Interviewer: What is the target?

Designer: A DUF6894 domain-containing protein from an unclassified Mesorhizobium, possibly just one domain of it. The site spans strands, a helical face and nearby loops, mixing hydrophobic and acidic side chains.

Interviewer: Here is the target sequence: MALYYFDVDDNGTFYPDDEGTECDTFDQVKEEATRALVEIIKDSLPYGDRHKLVIKVREDGGAIVLRASII

And the starting binder, a nanobody: QVQLVETGGGLVQAGGSLRLSCAASGRTFSDYVMAWFRQAPGTEREFVALILTPVFKLYADSVKGRFVISRDNDKNMAYLQMNSLKSEDTAIYYCGATRSRILPRLPRPEEYDYWGQGTQVTVSS

Computed backbone of the complex, before any changes:
């Protein structure tokens, strides 16, 4: 079980994760990043604008361990 | 149709803690953005926190580091853990839900489709 930080850049708006989330496995980290990506995108812009979404996951200590994106 | 009921409010001394709960009834709780807003007398309803997924949450600057929002989709519950409470946190706290996921930096109350009746939080000095 370790603490991971899920920073989100949604079409240029940055949402830093200062709280963090405990995950037992790296599979859980991937699942949560994917779920966030999908849920944010489901309510994407209504009329044809590109939706640039990046989720960067940092481990405790600051290293990026996963990047998930839709461009 | 979603019905929301808040519980957990009360009187607490400054520096203390409270945990608010929002029980949702109805279908597809997991499809909703859940949020907490608050309103003190003579003010507009103010954003406090929202949660879309366990790892995507937003907080008003005034509560960052003190409040923690969470949800349990299996139990249709949203929670607000309030720590290090201050007198300016005194307000009626409302749980809100919406399927609209347009995420401006400060979510607006008119973007939420469903509201509970509110629970009073009073912080004494």
């Amino acid at each position: 079980m370790a603490l991971y930080y899920f920073d989100v850049d949604d079409n240029g708006t940055f949402y830093p994760d200062d709280e963090g989330t405990e995950c037992d496995t790296f599979d859980q980290v991937k699942e949560e990043a994917t779920r966030a990506l999908v849920e944010i995108i489901k309510d994407s812009l209504p009329y044809g604008d590109r939706h640039k979404l990046v989720i960067k996951v940092r481990e405790d200590g600051g290293a990026i361990v996963l990047r998930a994106s839709i461009i | 149709q979603v019905q929301l009921v808040e519980t957990g409010g009360g009187l607490v001394q400054a520096g203390g803690s409270l945990r608010l709960s929002c029980a949702a009834s109805g279908r597809t709780f997991s499809d909703y953005v859940m949020a907490w807003f608050r309103q003190a007398p003579g003010t507009e309803r103010e954003f406090v926190a929202l949660i879309l997924t366990p790892v995507f949450k937003l907080y008003a600057d005034s509560v960052k580091g003190r409040f923690v929002i969470s949800r349990d989709n299996d139990k249709n519950m949203a929670y607000l853990q309030m720590n290090s409470l201050k007198s300016e946190d005194t307000a009626i706290y409302y749980c809100g839900a919406t399927r609209s996921r347009i995420l401006p930096r400060l979510p607006r109350p008119e973007e939420y489709d469903y509201w509970g009746q509110g629970t009073q939080v009073t912080v004494s000095s």

Numbering is sequential along each chain. What backs the outcomes?

Designer: Structures and binding outcomes alike are predicted, not measured. Each step mutates the incumbent, the best binder so far, and is compared with it.

Interviewer: We begin with V55L, in CDR2.

Designer: Val55 rests against target Phe6, Thr21 and Glu32. With leucine, predicted binding is much weaker, and no reliable pose emerges. The space may be too tight for a longer side chain.

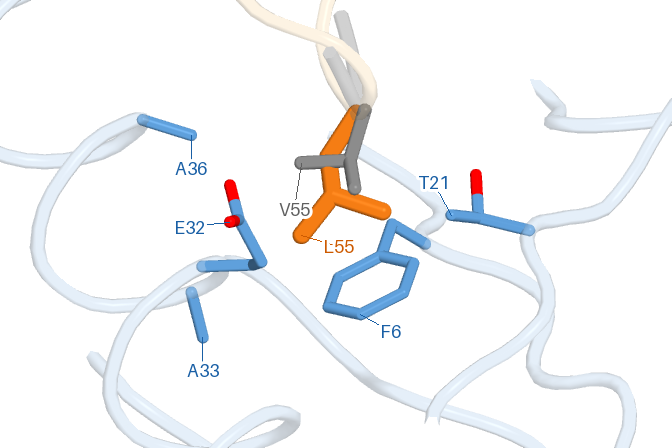
V55L overlaid on the earlier pose near Phe6, Thr21 and Glu32, with the old side chain gray, the new orange and target residues blue. Throughout, dashed lines are the polar contacts of just the one model drawn; the description keeps to bonds found in a majority of the models.

Interviewer: What about L58F?

Designer: Leu58, also in CDR2, leans on target Tyr15. The modelled interaction gets far weaker, leaving the binder's placement uncertain. A rigid ring perhaps cannot fit there.

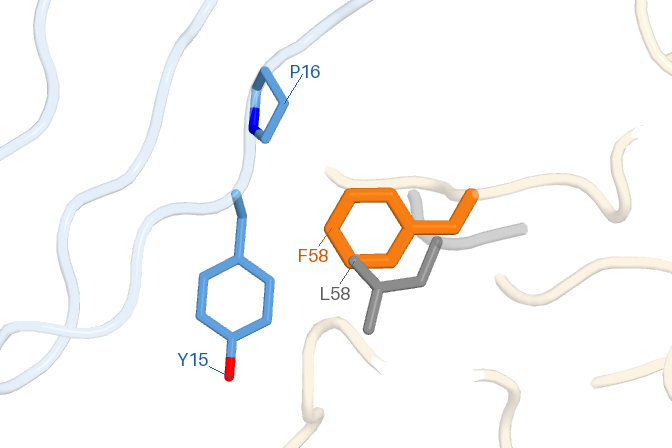
L58F beside target Tyr15 and Pro16.

Interviewer: And P54N with K57N?

Designer: In CDR2, Pro54 grazes target Thr21 and Glu32, while Lys57 forms a salt bridge with target Glu19. The pair is predicted to weaken binding greatly, with no dependable pose. Losing the charge pairing could matter, but neither mutation is isolated.

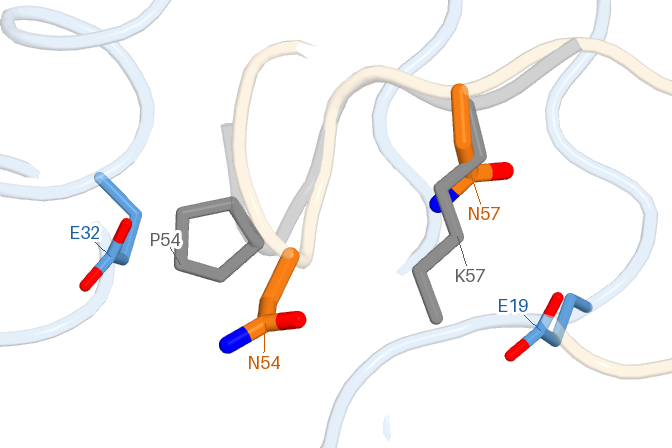
P54N and K57N overlaid on the earlier pose near target Glu19 and Glu32.

Interviewer: How do L52Q and F56V fare?

Designer: Both sit in CDR2, Leu52 against target Glu39 and Ile40, Phe56 against target Val8, Tyr15 and Ile40. The variant is far inferior by the score and cannot be placed confidently. Added polarity and lost bulk may both erode hydrophobic packing.

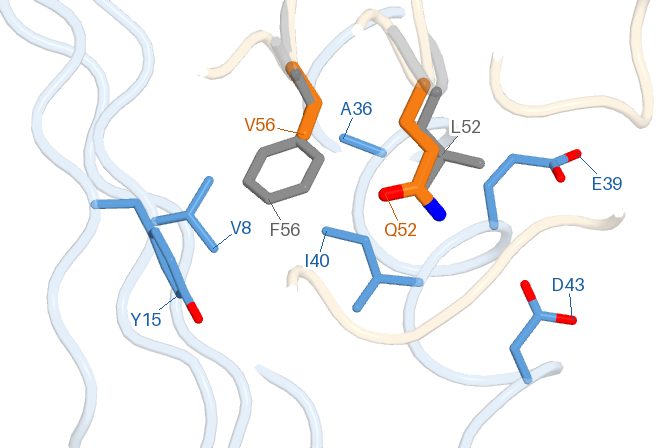
L52Q and F56V near target Val8, Tyr15, Glu39 and Ile40.

Interviewer: Same positions, with L52F and F56P?

Designer: These replace the same two residues flanking target Ile40. Predicted binding is again much weaker, without a trustworthy pose. A ring at 52 may crowd the site, or proline may distort the loop.

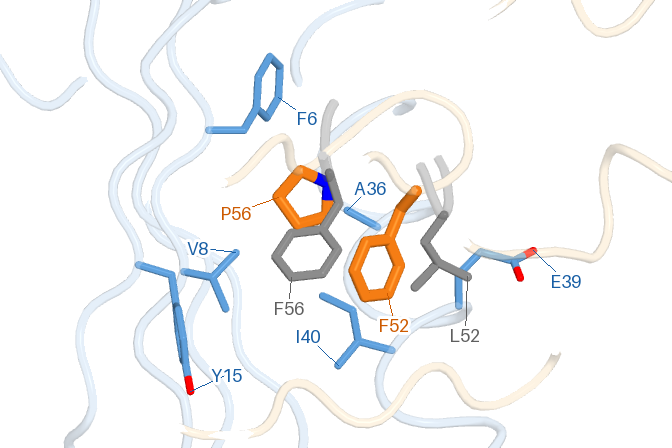
L52F and F56P near target Val8, Tyr15 and Ile40.

Interviewer: Then L52G with R105Y?

Designer: Leu52 covers target Glu39 and Ile40; Arg105, in CDR3, only brushes target Thr13. The modelled interaction gets much weaker, and no convincing complex forms. Glycine removes the packing side chain, a likely cause, though Leu52 never changes alone.

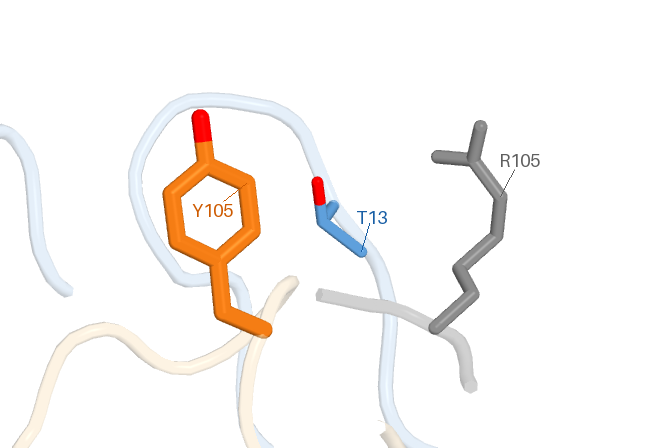
R105Y overlaid on the earlier pose near target Thr13.

Interviewer: What does P54I do?

Designer: It replaces the proline skimming target Thr21 and Glu32. Predicted binding is stronger, making this the incumbent. Ile54 packs against Glu32. In CDR3, Arg101 gains packing and a hydrogen bond with target Glu39, and Pro104's backbone bonds to target Tyr15, while Ile102 loses its bond to target Asp43. The gain may reflect this wider resettling.

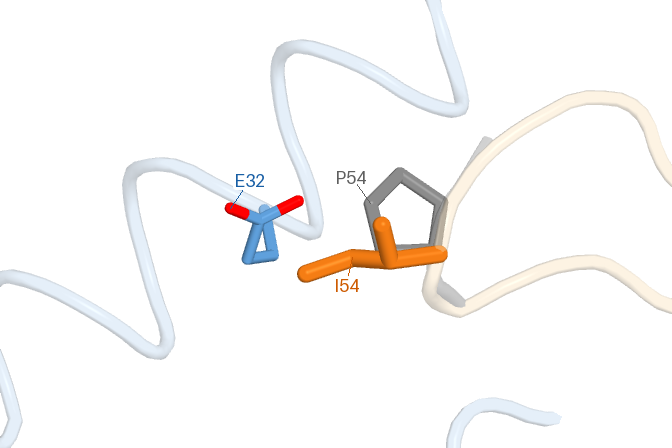
P54I beside target Glu32.

Interviewer: Next, V55I with F56Y?

Designer: Val55 meets target Phe6, Thr21 and Glu32, and Phe56 lies by target Val8 and Ile40. This variant is far inferior by the score, with no credible pose. Both side chains grow, possibly overfilling the site.

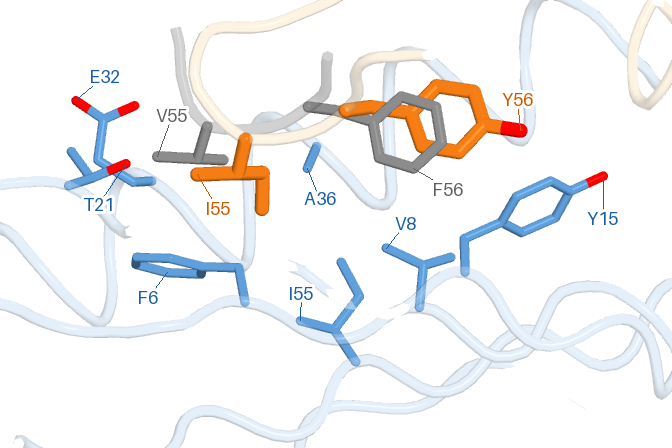
V55I and F56Y near target Phe6, Val8, Tyr15 and Glu32.

Interviewer: And I54L with R101F?

Designer: Ile54 contacts target Glu32. Arg101 has a salt bridge and hydrogen bond to target Glu39, touches Ile40 and Asp43, and sits near the like-charged Lys42. Predicted binding is essentially unchanged, so the incumbent stays. Leu54 keeps Glu32, and Phe101's backbone bonds to Asp43. CDR3 loses its hydrogen bonds to target Tyr15, but new packing by binder Thr53 and Ile102 may compensate.

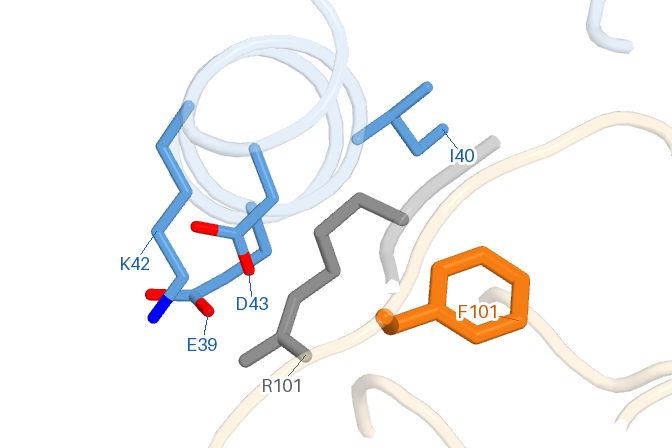
R101F near target Glu39, Ile40, Lys42 and Asp43.

Interviewer: What about F56Y alone?

Designer: It adds a hydroxyl to the ring beside target Val8 and Ile40. That is predicted to weaken binding sharply, leaving no reliable pose, and could account for the earlier result with V55I. This hydrophobic spot probably lacks room or a partner for the hydroxyl.

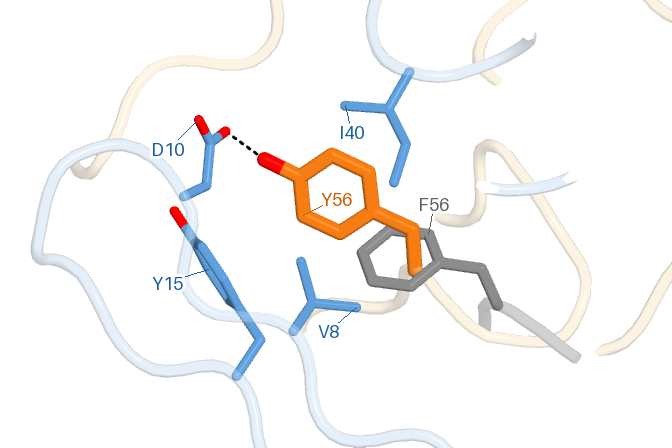
F56Y near target Val8, Asp10, Tyr15 and Ile40.

Interviewer: Now I102L and L103D, in CDR3?

Designer: Ile102 touches target Tyr47. Leu103 packs against target Tyr15 and Ile40, its backbone bonding to Tyr15. The modelled interaction gets weaker. Leu102 merely grazes target Asp43, Asp103 holds no lasting contact, and Arg101's salt bridge and Pro104's hydrogen bond disappear. Aspartate plausibly suits this hydrophobic patch near target Asp10 poorly, though either mutation could contribute.

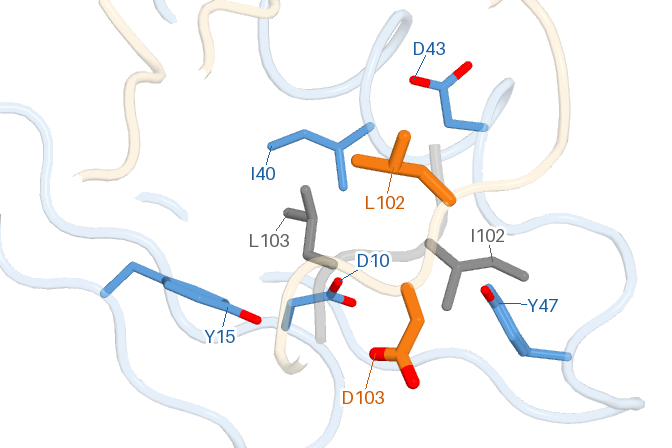
I102L and L103D near target Asp10, Tyr15, Ile40 and Tyr47.

Interviewer: What happens with P107E?

Designer: Pro107, in CDR3, has no persistent target contact. The variant is superior by the score and becomes the incumbent. Glu107 makes none either. Ile54 gains a backbone hydrogen bond to target Thr21, while Leu103 loses its bond to target Tyr15. Arg101 stops packing on target Glu39 and leaves Lys42's vicinity. The effect seems indirect; the contacts don't clearly explain it.

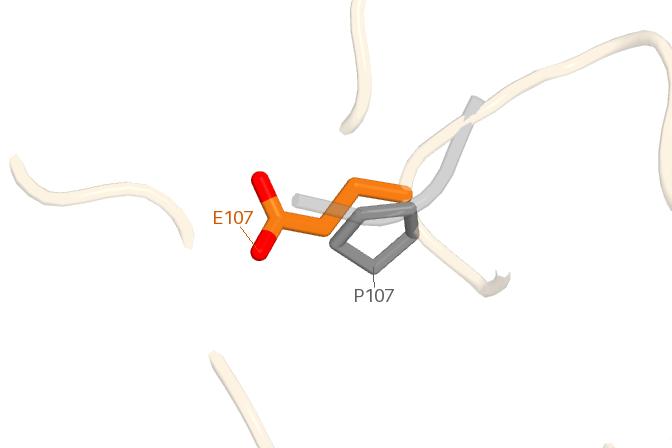
P107E, with no target residue close enough to draw.

Interviewer: And V55I with R99K?

Designer: Val55 sits against target Phe6, Thr21 and Glu32; Arg99, in CDR3, brushes target Asp43. Together they are predicted to weaken binding. Ile55 trades Glu32 for target Ala36, and Lys99 has no stable contact. Like charges also approach: binder Asp31 nears target Glu39, and Arg101 nears target Lys42. The extra bulk may shift the fit.

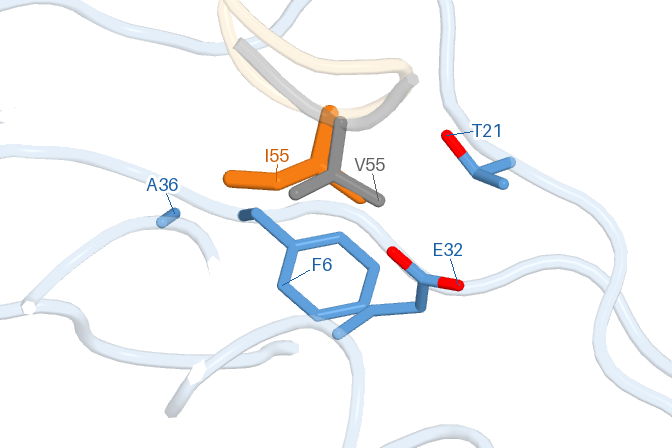
V55I near target Phe6, Thr21, Glu32 and Ala36.

Interviewer: How about L58Q?

Designer: Leu58 lies on target Tyr15. The modelled interaction holds about level, and the incumbent stands. Gln58 keeps that contact. Given phenylalanine's result, shape seems to matter more here than hydrophobicity.

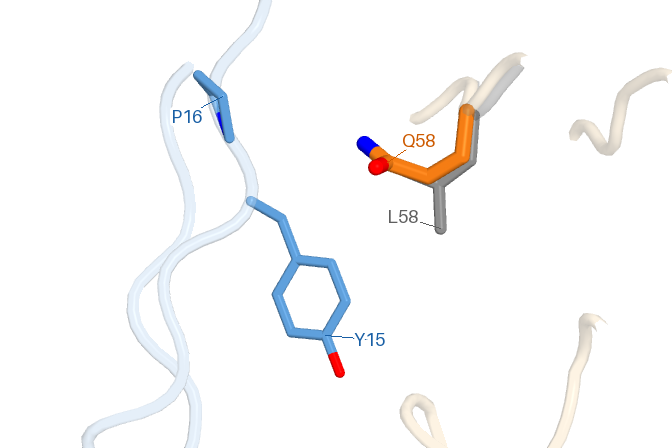
L58Q beside target Tyr15 and Pro16.

Interviewer: Then I102N with P104A?

Designer: Ile102 rests on target Tyr47, and Pro104 now only skims target Tyr15. Predicted binding is stronger, and both are carried forward. Asn102 has no regular contact, while Ala104's backbone hydrogen-bonds to Tyr15. Removing proline may let the loop settle, but the credit belongs to the pair.

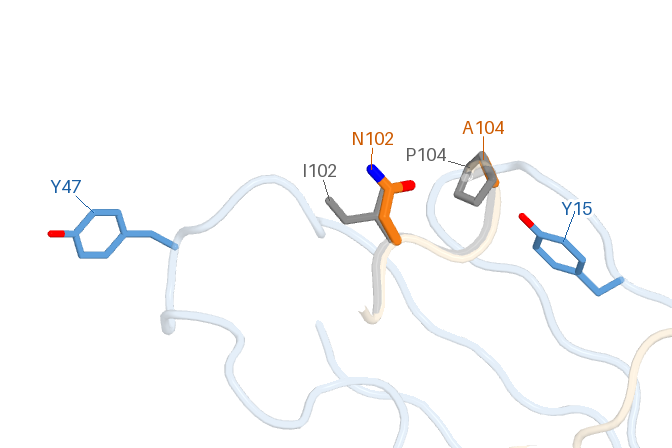
I102N and P104A near target Tyr15 and Tyr47.

Interviewer: What of D31G and Y59W?

Designer: Asp31, in CDR1, forms a salt bridge with target Lys42. Tyr59, in CDR2, touches and hydrogen-bonds to target Glu19. The result is inferior by the score. Gly31 loses contact, and Trp59 keeps only the packing. Either lost polar interaction could be responsible.

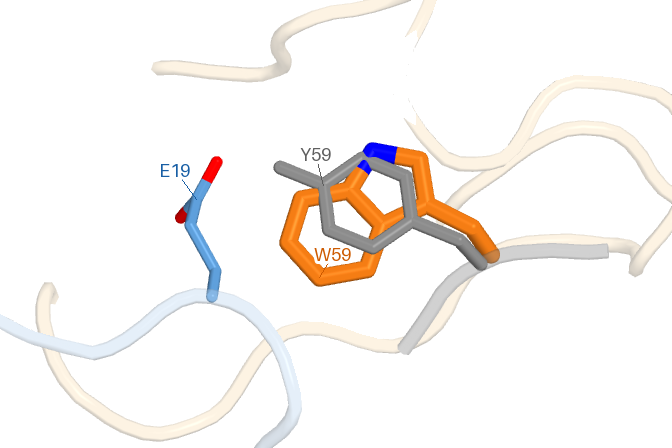
Y59W beside target Glu19.

Interviewer: And I54P?

Designer: Ile54 packs against target Glu32, its backbone bonded to target Thr21. Predicted binding stays about the same, so isoleucine remains. Pro54 touches both only lightly, but binder Thr53 gains packing on target Arg35 and Ala36, perhaps compensating. Isoleucine's earlier advantage apparently depends on the surrounding sequence.

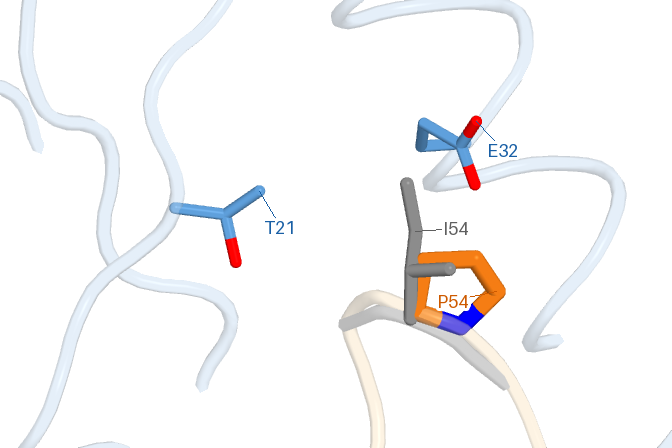
I54P near target Thr21 and Glu32.

Interviewer: Which design is best overall?

Designer: The one carrying P54I, I102N, P104A and P107E. Its predicted binding is much stronger than the start's, with a confidently modelled interface.

Its sequence is: QVQLVETGGGLVQAGGSLRLSCAASGRTFSDYVMAWFRQAPGTEREFVALILTIVFKLYADSVKGRFVISRDNDKNMAYLQMNSLKSEDTAIYYCGATRSRNLARLERPEEYDYWGQGTQVTVSS

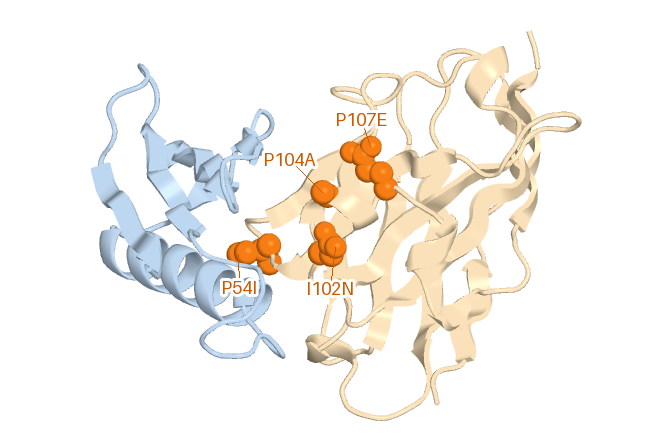
The final complex, target pale blue and binder pale orange, with side chains changed from the start as orange spheres.

Interviewer: So what does this target want from a binder?

Designer: The predictions favor a closely fitted hydrophobic core in CDR2: compact Val55 against target Phe6, Thr21 and Glu32, Phe56 against target Val8 and Ile40, and probably Leu52 against target Glu39 and Ile40. Target Tyr15 takes leucine or glutamine at binder position 58, packing from Leu103 and a backbone hydrogen bond from Ala104.

Around that core, the modelled binder pairs Asp31 with target Lys42, Lys57 and Tyr59 with target Glu19, framework Lys64 with target Asp18, and Arg101 with target Glu39, although that arginine appears replaceable. Position 54 is fairly tolerant, and the gains in CDR3 accompany replacing prolines 104 and 107.

The predictions argue against leucine at 55, tyrosine at 56 and phenylalanine at 58. Less certainly, because the evidence comes from paired mutations, they disfavor an acid at 103 and removing the polar contacts at 31, 57 and 59.